# A minibinder against the Spiroplasma lactose phosphotransferase system repressor

The target was the lactose phosphotransferase system repressor from Spiroplasma, or possibly one domain of it.

Target sequence: MHRVERKNLLLSYLCKNSFHEMNHVLDFVNDYEISSTTARRDLKELEKEGIISMSYGGIHFLGLSNKACSIDLMHRNRNYDLKMIIANKANELIEPNDVLFVGSGSTCELFVSQITKPVKIVTNSLRILQLAKDNPNVQYHVLFGGKLRDKSQSFYGSFCEESLSLIQFAKVIISASNVDEEGYVYKSNEEEGRVELAALARVQTKILLVDSTKFNSVGFFKFTSLPTFTNIVTDKPEVFQTIASSAKVI

Starting binder, 67 residues: MKKIEDYMIIEGNNSISEEEAEKLFEKAKEIFKRSVKKEKKGNYKFYIYKSKDGKLINFLFIYEEED

Backbone model:
């Protein structure tokens, strides 16, 4: 097995949990006829890249940047109660056996964590993938990889955008960083936004998850506008109703 | 040596059949070939990996540019 093949195999295993015992990792790779000597060398390379940290006879999966994760965690914990209201409302819009594209962001993460109906998930987000794996109601999940943005732990690029055509999905669920008073919807990064635009273009049911604290501000990338969405799920419908006349605001 | 790589992970209790996985792999391969922005001549490498329990399927697509 080529070094690149082994690296991706290890990453696909390691990303499933934040901590792994060394013997479990070695047992996993042994099923692919990878020696313990080879596996330990590959793990040392991943540690040099900052993807893992080895200590106490085990392996910590760090993702691809702990600094970006720390900043992101501060933003994720903001307005938790509002995001939970939105997540629970959004879960009323899905049906058993739906195939959902779920975008990046903490509100989408809470939505996935709260799923109680059997569904399938398609995503470009490592965090959504992990939450889908941890939720027994998610029957299977697909990640579209490519280039990784460390800060958000999300994949982007032309392969990611075009590969959305390979999986049929019925609904797109995404979030926003900002919504301005004219109803423009923003994302914090253009390349990630392009993946989500590609997903939106493939479905009729387009669901925006947005809390009221995001209203009346501009962001970095003007991504789309509220009329794009068929549903807007929010903690304060009155904030969005007048500027989203085509969408069902809940 | 510059290397462009993309991958696709399919995981779950009701994974796709072998035949479905192979068809999906061939389609994803063609998308990768169209999507890679080549600066130099190079070589493609394509791989499919399956876990022993059949619950994980990983596609790996690589373009390695020559020096």
């Amino acid at each position: 097995m080529h070094r690149v093949e082994r690296k991706n195999l290890l990453l696909s295993y390691l990303c499933k949990n934040s901590f792994h015992e060394m013997n479990h990792v070695l047992d996993f790779v042994n099923d692919y006829e990878i020696s313990s000597t080879t596996a330990r060398r590959d793990l040392k390379e991943l540690e040099k890249e900052g993807i893992i940290s080895m200590s106490y006879g085990g392996i910590h999966f760090l993702g691809l940047s702990n600094k970006a994760c720390s900043i992101d965690l501060m933003h994720r914990n903001r307005n938790y109660d509002l995001k939970m209201i939105i997540a629970n409302k959004a879960n009323e819009l899905i049906e058993p056996n739906d195939v959902l594209f779920v975008g990046s962001g903490s509100t989408c993460e809470l939505f996935v964590s709260q799923i109680t109906k059997p569904v399938k998930i398609v995503t470009n987000s490592l965090r959504i993938l992990q939450l889908a794996k941890d939720n027994p109601n998610v029957q299977y999940h697909v990640l579209f990889g490519g280039k990784l943005r460390d800060k958000s732990q999300s994949f982007y690029g032309s392969f990611c955008e075009e590969s959305l055509s390979l999986i049929q999905f019925a609904k797109v669920i995404i979030s926003a960083s900002n919504v301005d008073e004219e109803g423009y919807v923003y994302k914090s990064n253009e390349e990630e936004g392009r993946v989500e635009l590609a997903a939106l273009a493939r479905v009729q049911t387009k669901i925006l998850l947005v809390d009221s604290t995001k209203f009346n501000s501009v962001g970095f990338f003007k991504f789309t506008s509220l009329p794009t969405f068929t549903n807007i799920v929010t903690d304060k419908p009155e904030v969005f109703q007048t500027i989203a006349s085509s969408a069902k605001v809940i | 040596m510059k290397k462009i790589e993309d991958y696709m992970i399919i995981e779950g209790n009701n994974s796709i059949s072998e035949e479905e996985a192979e068809k999906l792999f061939e389609k994803a391969k063609e998308i990768f070939k169209r999507s890679v922005k080549k600066e130099k001549k190079g070589n493609y490498k394509f791989y499919i990996y399956k876990s022993k329990d059949g619950k994980l399927i990983n596609f790996l697509f690589i373009y390695e540019e020559e020096d």

The site comprised a target strand around H141 to F144, the loop after it, and a neighbouring helical surface bearing F159, E162 and L166. The binder's first strand paired with the target strand, while its helix lay against the helical surface.

All structures and outcomes here were computed rather than measured. Each step changed the baseline, meaning the best design up to that point.

## 1. I62Y

The I62Y variant's predicted engagement with the target remained steady. Neither side chain made lasting target contact from this spot on the binder's third strand. Binder I10 picked up a contact with target Y140, but the baseline stood.

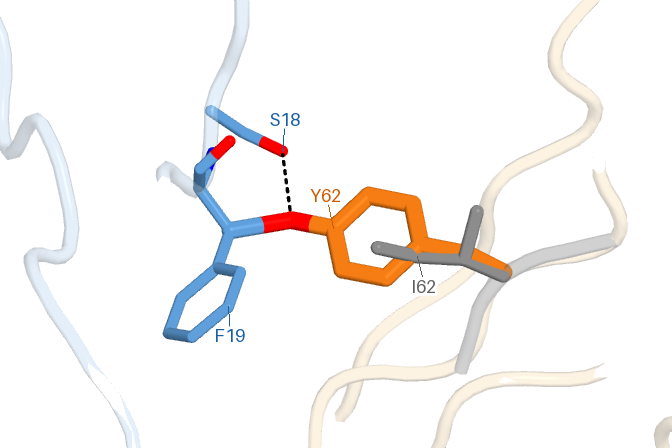
I62Y with target S18 and F19, showing the old side chain in gray, the new one in orange and target residues in blue. Dashes in these pictures mark polar contacts in a single prediction; only those that persist from model to model count as bonds in the text.

## 2. I9P and L24M

With I9P and L24M made, the binder was predicted to bind far worse, and neither change was kept. In the baseline, I9 on the first strand formed a backbone hydrogen bond with target L143, and L24 on the helix touched target L166. The variant could not be placed reliably. Proline lacks a backbone NH and may have disrupted the strand pairing, though this step alone could not separate the two changes.

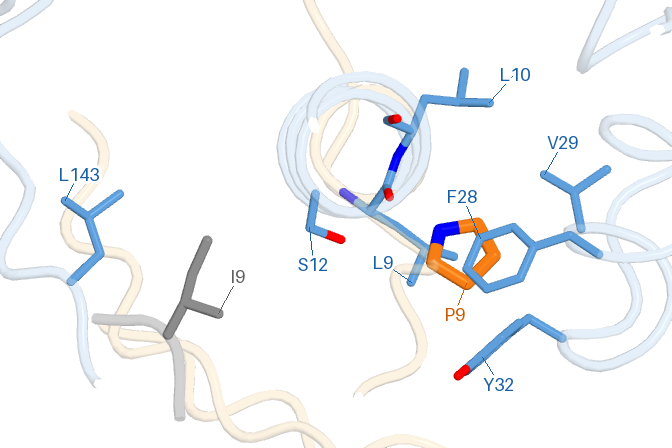
I9P overlaid on the baseline pose, with target residues including F28, Y32 and L143.

## 3. D6F and N58R

Carrying D6F and N58R, the binder formed a stronger predicted interaction than the baseline, and both changes were carried forward. On the first strand, D6 had rested against target G146 and F159; F6 kept those neighbours and added K147. An aromatic ring plausibly suited F159 better than a charged carboxylate did. Position 58, on the third strand, had no consistent target contact in either design, but the gain could not be assigned to one change.

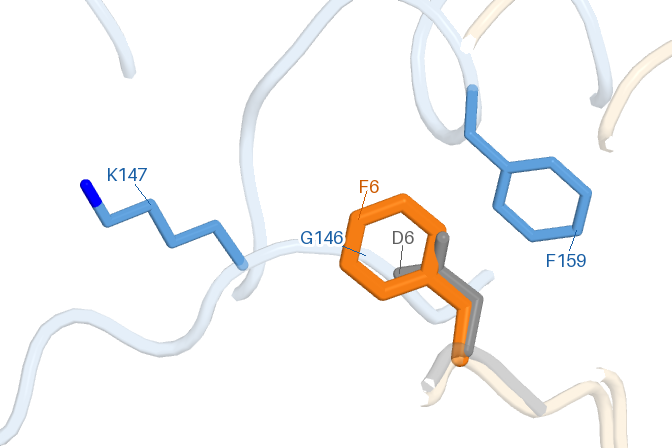
D6F with target G146, K147 and F159.

## 4. M8I

The M8I variant was predicted to bind more avidly than the baseline, and it became the new baseline. On the first strand, M8 had touched target F144, L166 and I167, whereas I8 lay against F144 and F159. Isoleucine's branched side chain favors strand geometry and may have fitted these rings better. Elsewhere, binder E5 gained hydrogen bonds to target S18, and binder Y49 met target S53.

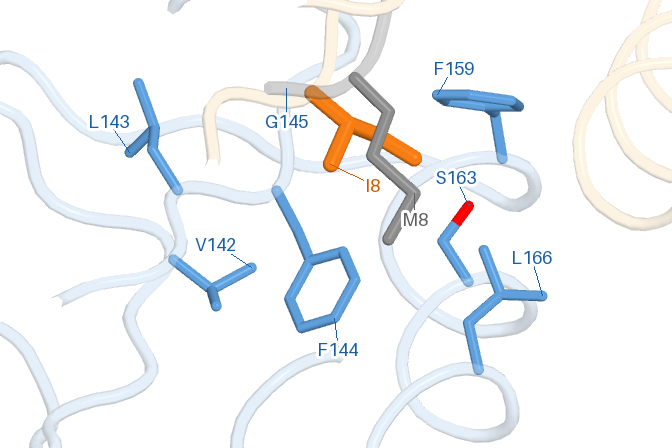
M8I among target residues including F144, F159 and L166.

## 5. S15A and I16M

For predicted binding, S15A with I16M was inconsequential, so the baseline stayed. Both loop positions only grazed target Y140 before and after, and M16 also brushed target I167. They probably sat too near the rim of the interface to matter much.

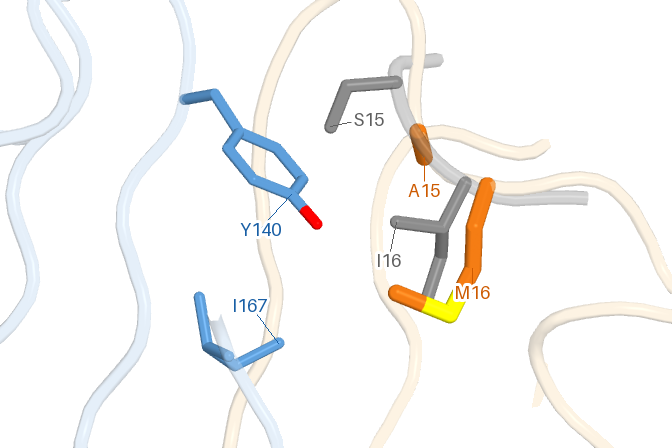
S15A and I16M with target Y140 and I167.

## 6. I9F

The I9F variant's modelled engagement with the target faded, and the change was dropped. Like isoleucine, phenylalanine on the first strand lay against target L143 and kept the backbone hydrogen bond to it. The contacts did not explain the loss.

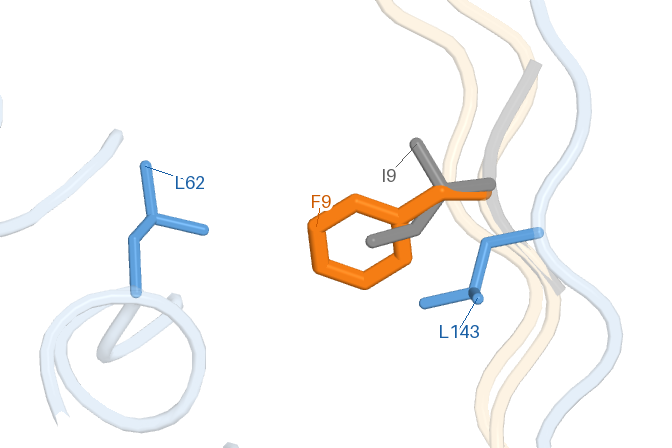
I9F with target L62 and L143.

## 7. I10M

With I10M made, the binder was expected to bind about equally well, leaving the baseline in place. Both side chains reached from the first strand to target Y140 and V142, suggesting that this patch accepted different hydrophobic shapes. The contacts of binder E5 and Y49 with target S18 and S53 lapsed without evident cost.

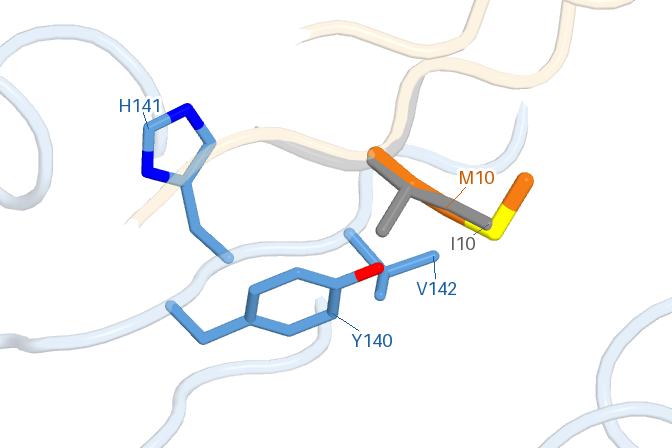
I10M with target Y140, H141 and V142.

## 8. F6M and I8M

Carrying F6M and I8M, the binder formed a much weaker modelled interaction than the baseline, which was retained. M6 still touched target F159 but lost G146 and K147, while M8 kept target F144 and traded F159 for I167. Binder R58 also lost hydrogen bonds that it had by then formed with target S18 and H60. Reversing step 4 probably contributed, but the share due to F6M was not isolated.

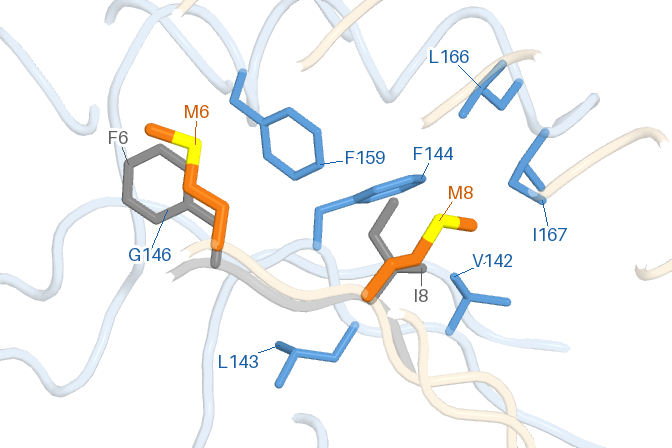
F6M and I8M with target residues including F144, G146, F159 and I167.

## 9. K45A and I48T

The variant with K45A and I48T was expected to bind far less avidly than the baseline and was discarded. On the binder's second strand, K45 had formed a salt bridge with target E21, while I48 had no regular target partner. No dependable binding arrangement emerged for the variant. Losing the charge pair, unsettling the binder's own sheet, or both could have been responsible.

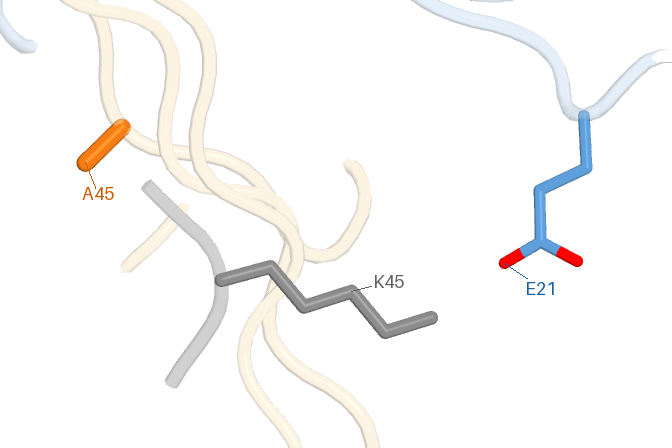
K45A overlaid on the baseline pose, with target E21.

## 10. I10F and L24N

For computed binding, I10F with L24N made little difference, and neither was adopted. On the first strand, F10 kept target Y140 and V142 and also reached I167. On the helix, polar N24 only skimmed target L166 and I167, where leucine had rested on L166. A gain may have offset a loss, or both changes may have been neutral.

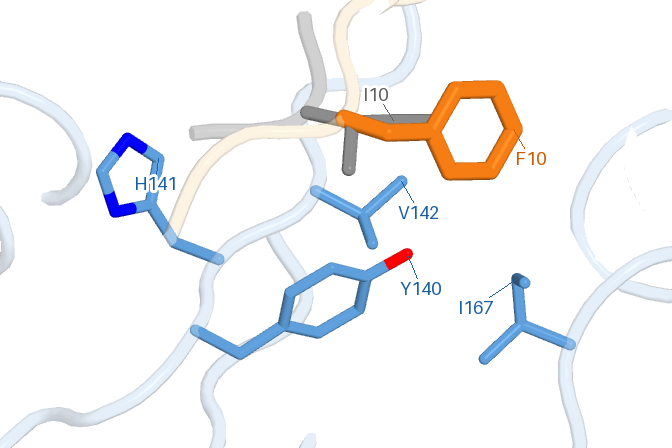
I10F with target Y140, H141, V142 and I167.

## 11. I31W

The I31W variant's predicted engagement with the target fell sharply, so isoleucine stayed. From the binder's helix, I31 had nestled against target F159, E162 and L166. Tryptophan touched these and S163, but the binder shifted, separating its E5 from target S18 and its F6 from target G146. The large ring was probably too bulky for the original fit.

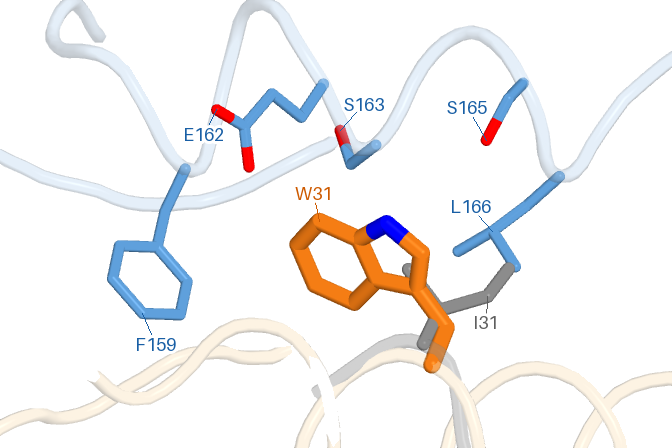
I31W with target F159, E162, S163, S165 and L166.

## 12. I9S

With I9S made, the binder was predicted to bind about as well as before, and the baseline held. Serine gave up the packing against target L143 but preserved the backbone hydrogen bond to it. This suggested that the main chain mattered more than the side chain at this strand position.

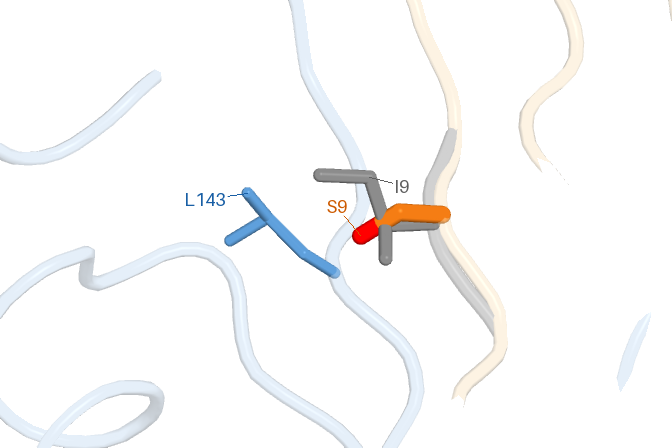
I9S with target L143.

## 13. K27M and I31D

Carrying K27M and I31D, the binder formed a far weaker predicted interaction than the baseline, and the pair was rejected. Both helix residues had leaned on target L166, with I31 also meeting F159 and E162. The variant's position on the target was uncertain. Aspartate would put a negative charge beside hydrophobic residues and acidic E162, a plausible cause, although neither change was tried alone.

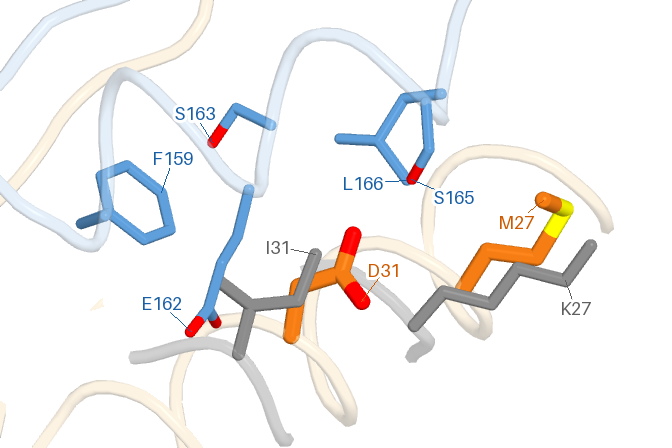
K27M and I31D with target residues including F159, E162 and L166.

## 14. I8E and L24I

The variant with I8E and L24I was predicted to bind much less avidly than the baseline and was set aside. On the first strand, E8 kept target F144 but lost F159, and the binder moved on the target. On the helix, I24 still touched target L166. Placing a carboxylate among aromatic rings seemed the likelier cause, though the changes came together.

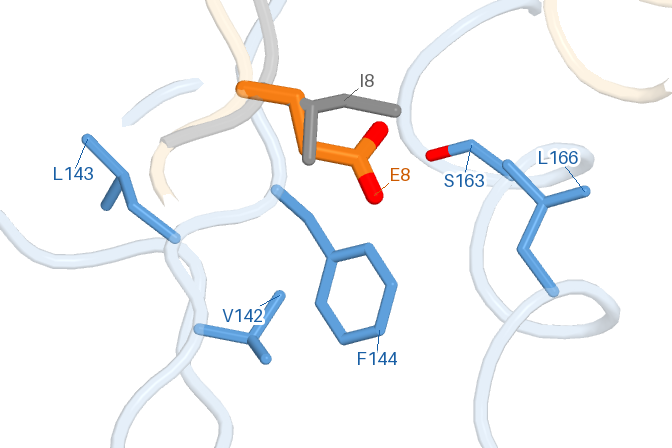
I8E with target residues including V142, F144 and L166.

## 15. L24M

For predicted binding, L24M was inconsequential and was not carried forward. Methionine kept the helix's contact with target L166 and added I167. Its neutrality here pointed to I9P as the source of the large loss in step 2.

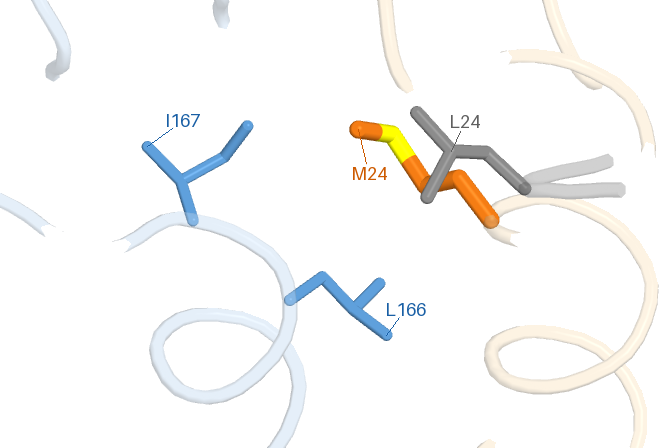
L24M with target L166 and I167.

## 16. I9M

The I9M variant's computed engagement with the target held steady, and the baseline was unchanged. Like serine, methionine on the first strand kept the backbone hydrogen bond to target L143 without packing against it, again suggesting that this packing was dispensable.

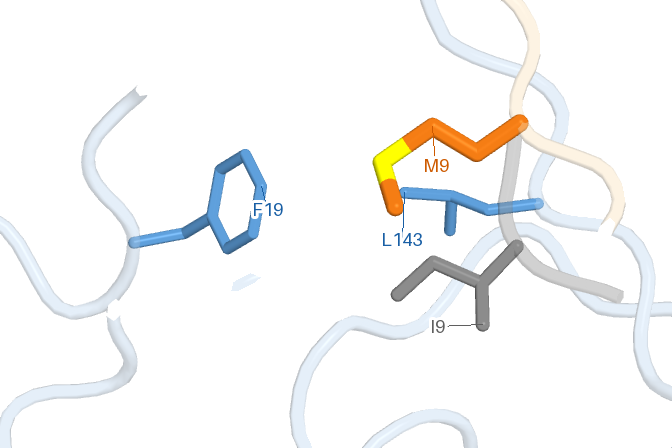
I9M with target F19 and L143.

## The resulting design and what the target wanted

The best design came from step 4 and carried D6F, M8I and N58R. It was predicted to bind far better than the starting binder, with a confidently modelled interface.

Final sequence: MKKIEFYIIIEGNNSISEEEAEKLFEKAKEIFKRSVKKEKKGNYKFYIYKSKDGKLIRFLFIYEEED

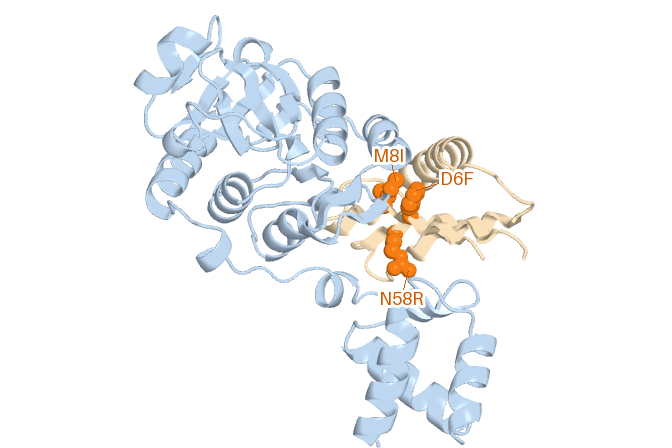
The whole final complex, with the target in pale blue, the binder in pale orange and side chains that differ from the start as orange spheres.

The predictions favored a binder strand paired with the target's, with backbone hydrogen bonds from binder positions 7, 9, 11 and 13 to target G145, L143, H141 and Q139. Beside it, they favored hydrophobic cover for target F144, F159 and L166. The best design supplied an aromatic ring at binder position 6 and compact, branched isoleucines at 8 and 31, supported by its F32 and F61. Around this core, binder R34 and K45 formed salt bridges with target E162 and E21, and binder R58 hydrogen-bonded to target S18, H60 and F61, though none of these was tested alone.

The predictions tolerated serine or methionine at binder position 9 and methionine at 10 or 24. They disfavored phenylalanine at 9, methionine at 8 and tryptophan at 31. Judging from paired changes, they also argued against proline in the pairing strand, acidic side chains at 8 or 31, and replacing K45 and I48 together.